# Nanobody designs against a bacterial MscS domain protein

The target is a bacterial mechanosensitive ion channel MscS C-terminal domain-containing protein.

Target sequence: MSLLIPIGVSYDSDPDRVEKILVQEAQKAAGEIAGFLKEPPPFVRFIPGFGDSSLNFTLICQIAEYVDQYLVQHELRKRIFKRFKEEGIEIPFPIRTVYLKQAKEQI

Starting nanobody, numbered sequentially rather than by an antibody scheme: QVQLQESGGGLVQAGGSLRLSCAASGSSVSNNIMGWYRQAPGKQRELVAVIIGEKTNYADSVKGRFTISRDNAKNTVYLQMDSLRPEDTAVYYCNAIDINRGGVEYWGQGTQVTVSS

All structures and binding outcomes here are computed predictions, not measurements.

## 1. I99L

Binder I99, in CDR3, packs against target S2, F43 and I60, and its backbone hydrogen-bonds to target Q62. The change is predicted to boost binding, and this design becomes the current lead.

Leucine trades F43 for L4 and keeps the other contacts, while binder N57 loses a hydrogen bond to the backbone of target F50. Branching farther from the backbone may fit this largely hydrophobic strand surface better.

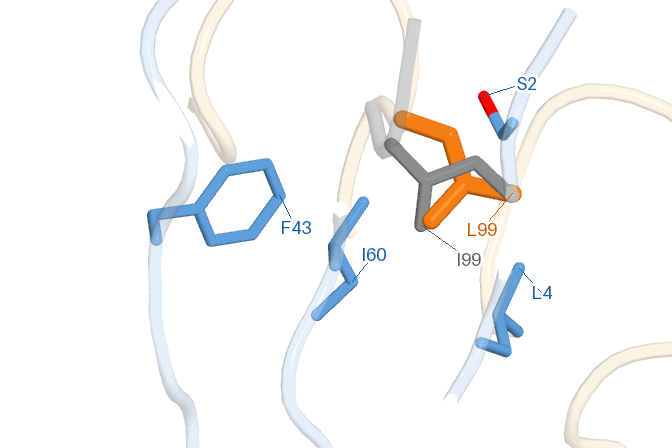
I99L beside target S2, L4, F43 and I60, with the old side chain gray, the new one orange and target residues blue. Here and below, any dashes link polar atoms that lie close in one sampled model; a bond that most other predictions lack is treated as absent in the text.

## 2. N100Q

In the current lead, CDR3 residue N100 only grazes target S2, P40 and Q62. Predicted binding is essentially unchanged, so the change is not kept.

The longer amide brushes the same residues and apparently finds no firm partner. Binder N57 regains its bond to target F50.

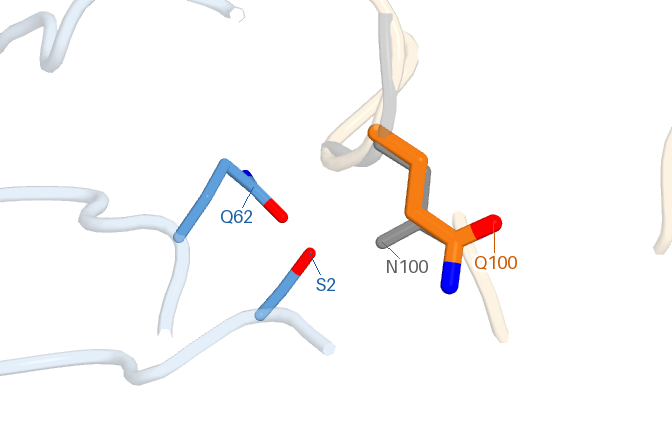
N100Q near target S2 and Q62.

## 3. I33V/G103N

Binder I33, in CDR1, lightly touches target L4 and I60, while the backbone of G103, in CDR3, hydrogen-bonds to target R45. The pair is far less likely to bind, by the model, and is dropped.

No reliable pose emerges. A side chain at 103 may disturb the backbone's approach to R45, although the smaller valine could also contribute.

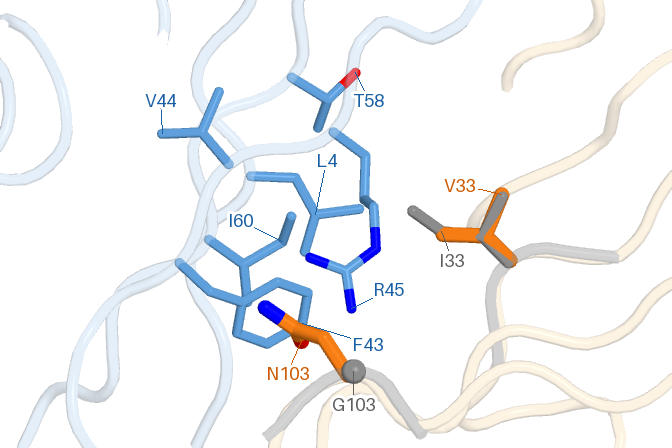
I33V/G103N overlaid on the lead's pose, near target L4, F43, R45 and I60.

## 4. D98K/L99V

In CDR3, D98 skims target F43, and L99 rests on target S2, L4 and I60. Predicted binding is reduced, and the current lead stands.

Both new residues keep the old contacts. Binder V50 even gains packing on target P48, and binder K63 and E105 form salt bridges with target D52 and R45, respectively. The contacts do not explain the decline, which could stem from the charge reversal or the shorter valine.

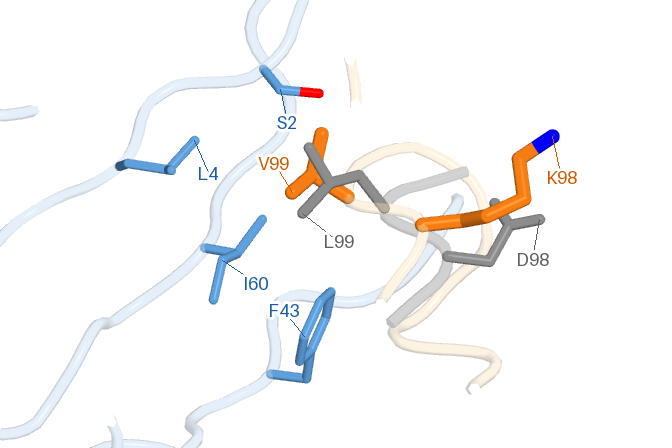
D98K/L99V with target S2, L4, F43 and I60.

## 5. V50M/G102I

Binder V50, in CDR2, sits against target I47, and G102, in CDR3, is in faint contact with target F43 and R45. These changes are predicted to destabilize the complex severely and are discarded.

The model cannot place the binder with confidence. Both changes add bulk, so crowding at either site is plausible.

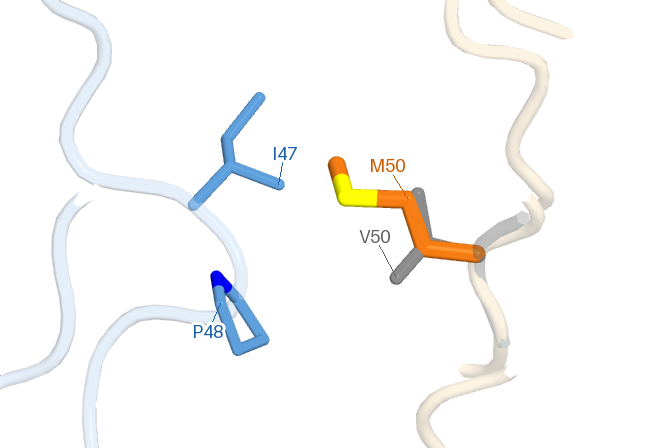
V50M overlaid on the lead's pose, beside target I47 and P48.

## 6. V50F

This design changes only binder V50, the valine against target I47. Predicted binding falls sharply, so valine stays.

The pose becomes uncertain. Phenylalanine is hydrophobic too, which suggests that size or shape is the problem: a rigid ring may not fit against this target loop.

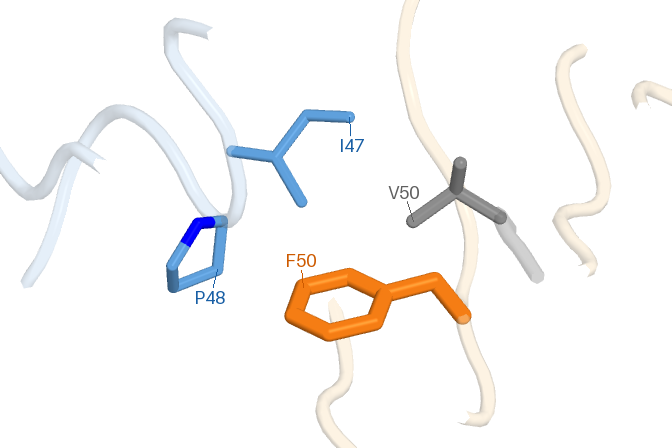
V50F beside target I47 and P48.

## 7. I52L/I97V

Binder I52, in CDR2, lies against target I47 and P48, while I97, in CDR3, lies against target F43 and R45. Conservative as they are, the changes are predicted to diminish binding greatly, and neither is kept.

No dependable pose is found. Leucine moves a branch and valine removes a carbon, and either could loosen a close fit.

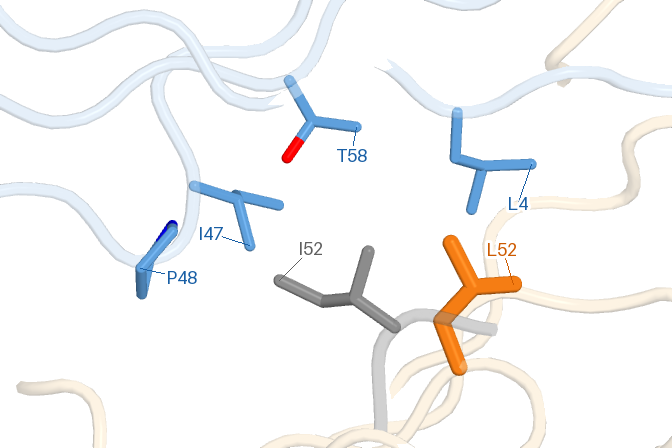
I52L overlaid on the lead's pose, near target L4, I47, P48 and T58.

## 8. L99W/G103E

Binder L99 covers target S2, L4 and I60, and binder G103 bonds through its backbone to target R45. The model rates this design much less likely to bind, leaving the current lead in place.

It has no settled pose. Glutamate could in principle pair with R45, but may instead disrupt the backbone bond, and tryptophan may be too large for leucine's site.

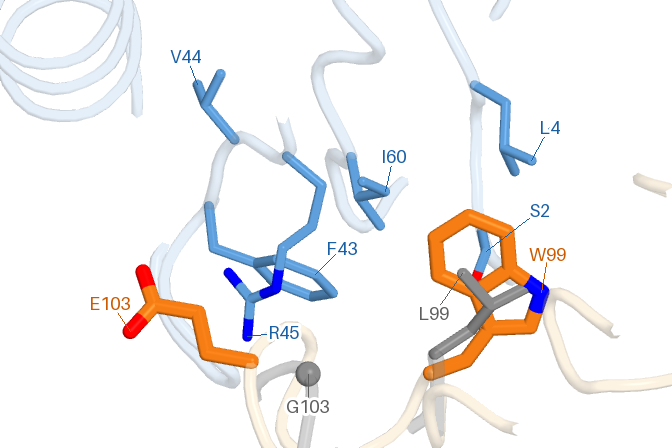
L99W/G103E overlaid on the lead's pose, near target L4, F43, R45 and I60.

## 9. L99E

Binder L99, which packs on target S2, L4 and I60, alone becomes glutamate. Predicted binding is greatly reduced, and leucine is retained.

The binder's placement is unresolved. Burying a carboxylate against L4 and I60 would mean shedding water with no counter-charge, a likely reason for the loss.

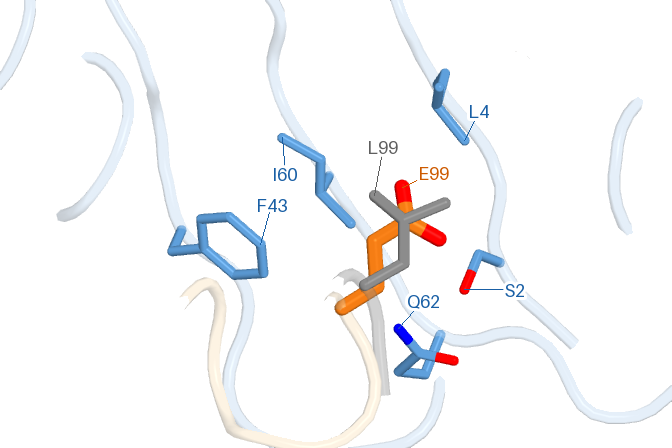
L99E overlaid on the lead's pose, near target S2, L4, I60 and Q62.

## 10. N100Q/G102A

Binder N100 brushes target S2, P40 and Q62, and binder G102 grazes target F43 and R45. Together the changes are predicted to stabilize the complex, and both enter the current lead.

Q100 now hydrogen-bonds to target S2, and A102 packs against target P41. Since N100Q alone made little difference, alanine appears to tip the balance, perhaps by adding a small nonpolar contact and steadying the loop so that glutamine reaches S2.

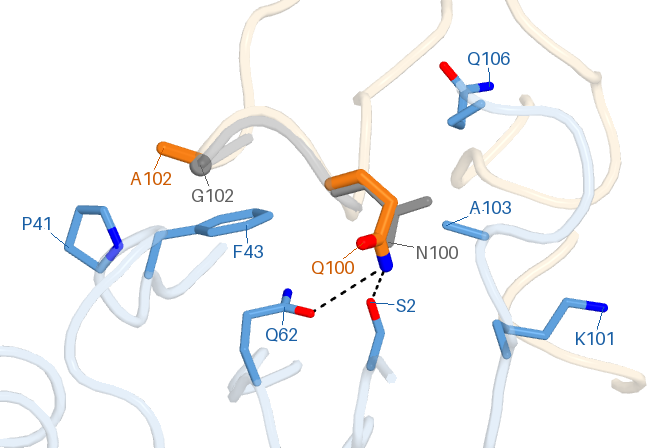
N100Q/G102A near target S2, P41, F43 and Q62.

## 11. K55Y/Q100R

Binder K55, in CDR2, has no stable target contact, while binder Q100 hydrogen-bonds to target S2. Predicted binding drops steeply, and both changes are set aside.

Y55 only skims target P48, and R100 brushes target S2 and P40 without the hydrogen bond. Binder framework residue L47 also loses its packing on P48. These losses may account for the drop, but neither change can be singled out.

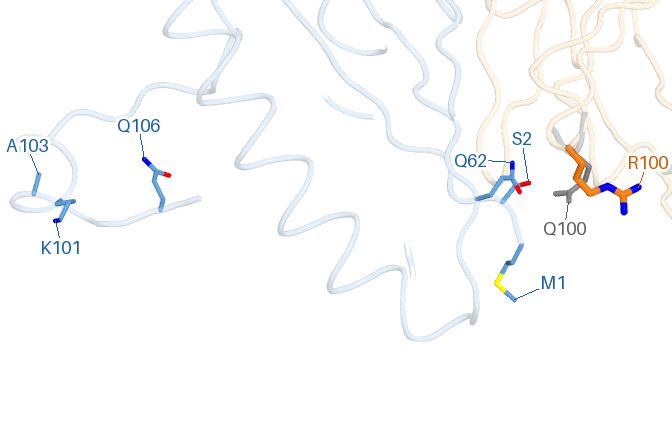
Q100R near target M1, S2 and Q62.

## 12. K55Y/Q100S

Binder K55, which makes no lasting contact, again becomes tyrosine, while serine replaces the Q100 that bonds to target S2. This combination is far less likely to bind, by the model, and is not adopted.

No convincing pose results. Serine may be too short to reach S2, but K55Y is shared with design 11 and could be responsible in both.

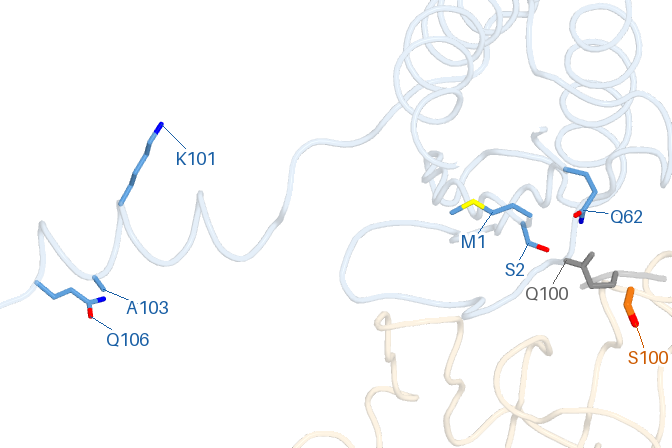
Q100S near target M1, S2 and Q62.

## 13. Q100G/G103L

Binder Q100 and G103 hydrogen-bond to target S2 and R45, respectively. Changing both is predicted to diminish binding severely, so the current lead holds.

The model finds no consistent pose. Removing the amide and adding bulk at 103 could undermine polar contacts at both positions.

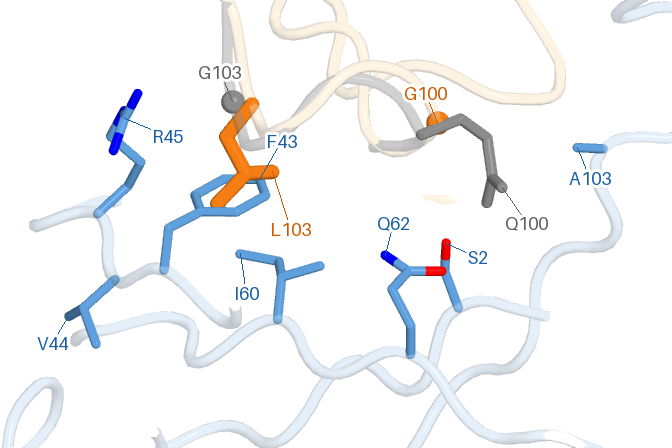
Q100G/G103L overlaid on the lead's pose, near target S2, F43, R45 and Q62.

## 14. S27I

Binder S27, in CDR1, makes no persistent contact with the target. Predicted binding stays about level, and serine is kept.

Isoleucine finds no steady partner either, suggesting a peripheral position. The pose shifts, letting binder I33 pack on target L4 and binder E105 form a salt bridge with target R45, but with no net benefit.

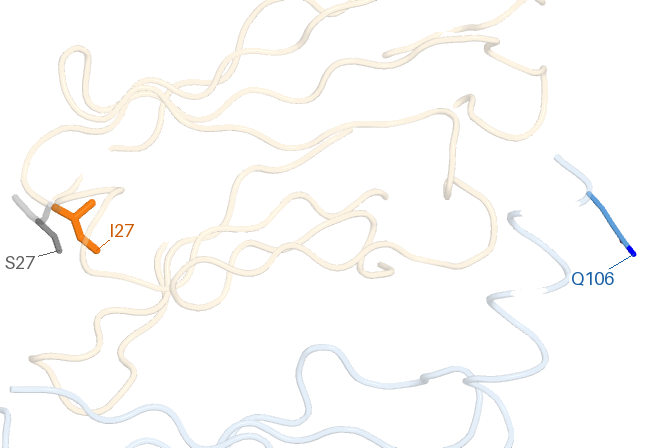
S27I with target Q106.

## 15. T56I/D98M

Binder T56, in CDR2, has no regular target contact, and binder D98 just touches target F43. Predicted binding is improved, and both changes are carried into the current lead.

I56 still has no steady partner and M98 still only grazes F43, so the contacts do not explain the gain. Removing a charge near an aromatic ring or altering loop preferences might help, but the two changes are not tested separately.

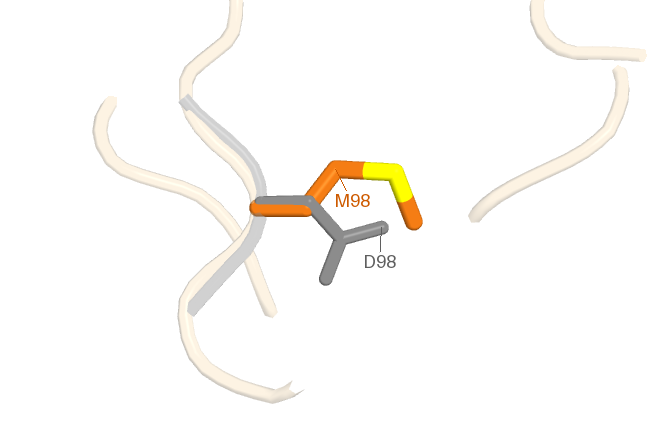
D98M, with no target residue close enough to be drawn.

## 16. I33P/I97T

Binder I33 lightly touches target I60, and binder I97 packs against target F43 and R45. The pair is predicted to destabilize the complex greatly and is rejected.

No trustworthy pose remains. Proline may distort the end of CDR1, while threonine offers F43 a smaller, more polar surface. Either could be the cause.

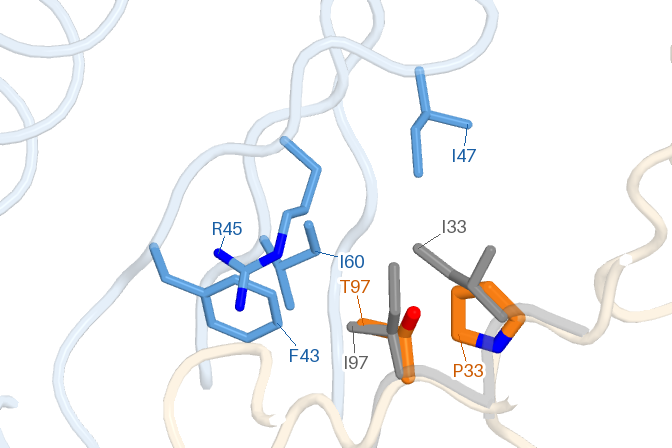
I33P/I97T overlaid on the lead's pose, near target F43, R45, I47 and I60.

## 17. G103M

Binder G103, whose backbone bonds to target R45, is the only residue changed. The model predicts much weaker binding, so glycine stays.

The binder cannot be placed reliably. This isolates position 103 and agrees with the designs carrying asparagine, glutamate or leucine there. The site probably lacks room for these side chains or needs a backbone shape that glycine adopts easily.

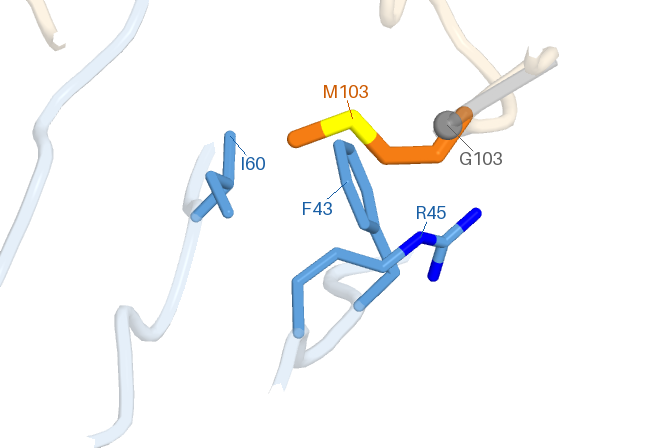
G103M overlaid on the lead's pose, near target F43, R45 and I60.

## 18. V50W/L99Q

Binder V50 contacts target I47, and binder L99 contacts target S2, L4 and I60. Predicted binding is sharply reduced, and neither change is retained.

The pose is again undetermined. Tryptophan probably crowds position 50, as phenylalanine seems to, and glutamine puts a polar group on a largely hydrophobic patch.

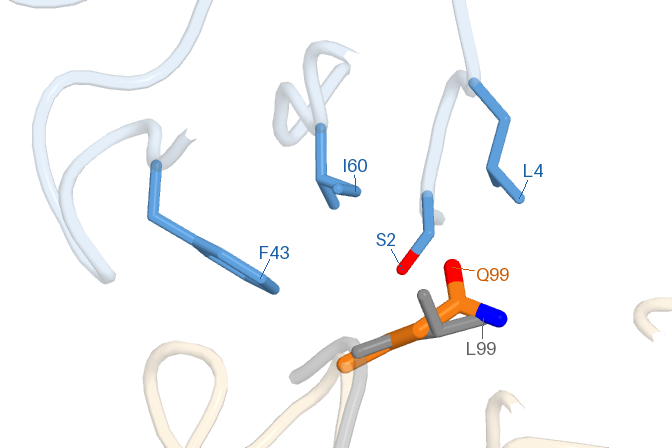
L99Q overlaid on the lead's pose, near target S2, L4, F43 and I60.

## What this target wants from a binder

The best design overall is design 15, carrying T56I/D98M/I99L/N100Q/G102A. It is predicted to bind far better than the starting nanobody, with moderate confidence in the interface.

Final sequence: QVQLQESGGGLVQAGGSLRLSCAASGSSVSNNIMGWYRQAPGKQRELVAVIIGEKINYADSVKGRFTISRDNAKNTVYLQMDSLRPEDTAVYYCNAIMLQRAGVEYWGQGTQVTVSS

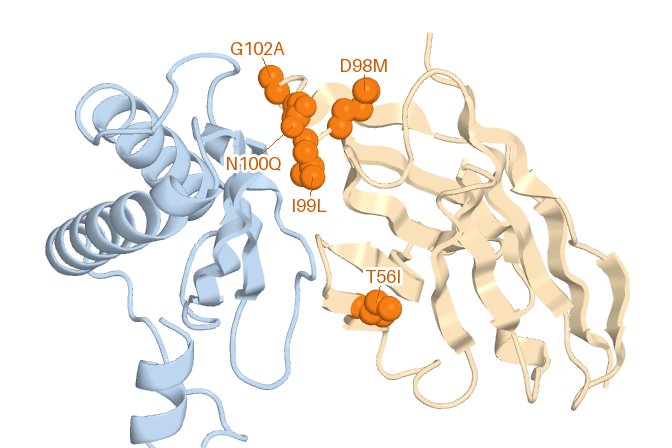
The final complex, with the target pale blue, the binder pale orange and side chains that differ from the start as orange spheres.

On the target's strands, the predictions favor medium-sized aliphatic residues from CDR3. Binder L99 packs on target S2, L4 and I60 and bonds through its backbone to Q62, while binder I97 covers target F43 and R45. Small residues suit the rest of this loop: A102 against target P41, and G103 for the backbone bond to R45. Q100 helps form the favored pair with A102, though its bond to target S2 is not among the final design's main contacts.

At the target's I47 and P48 loop, the predictions favor keeping binder V50 and I52, with L47 and N57 also packing on P48. Binder I56 and M98 are favored together, for unclear reasons. Binder D60 remains close to the like-charged target D52, an untested possible weakness.

The predictions most clearly disfavor an aromatic ring at binder position 50, an acidic residue at 99 and a sizable side chain at 103. Changes at 33, 52, 55 and 97 fare poorly too, but only in pairs, so their individual effects remain uncertain.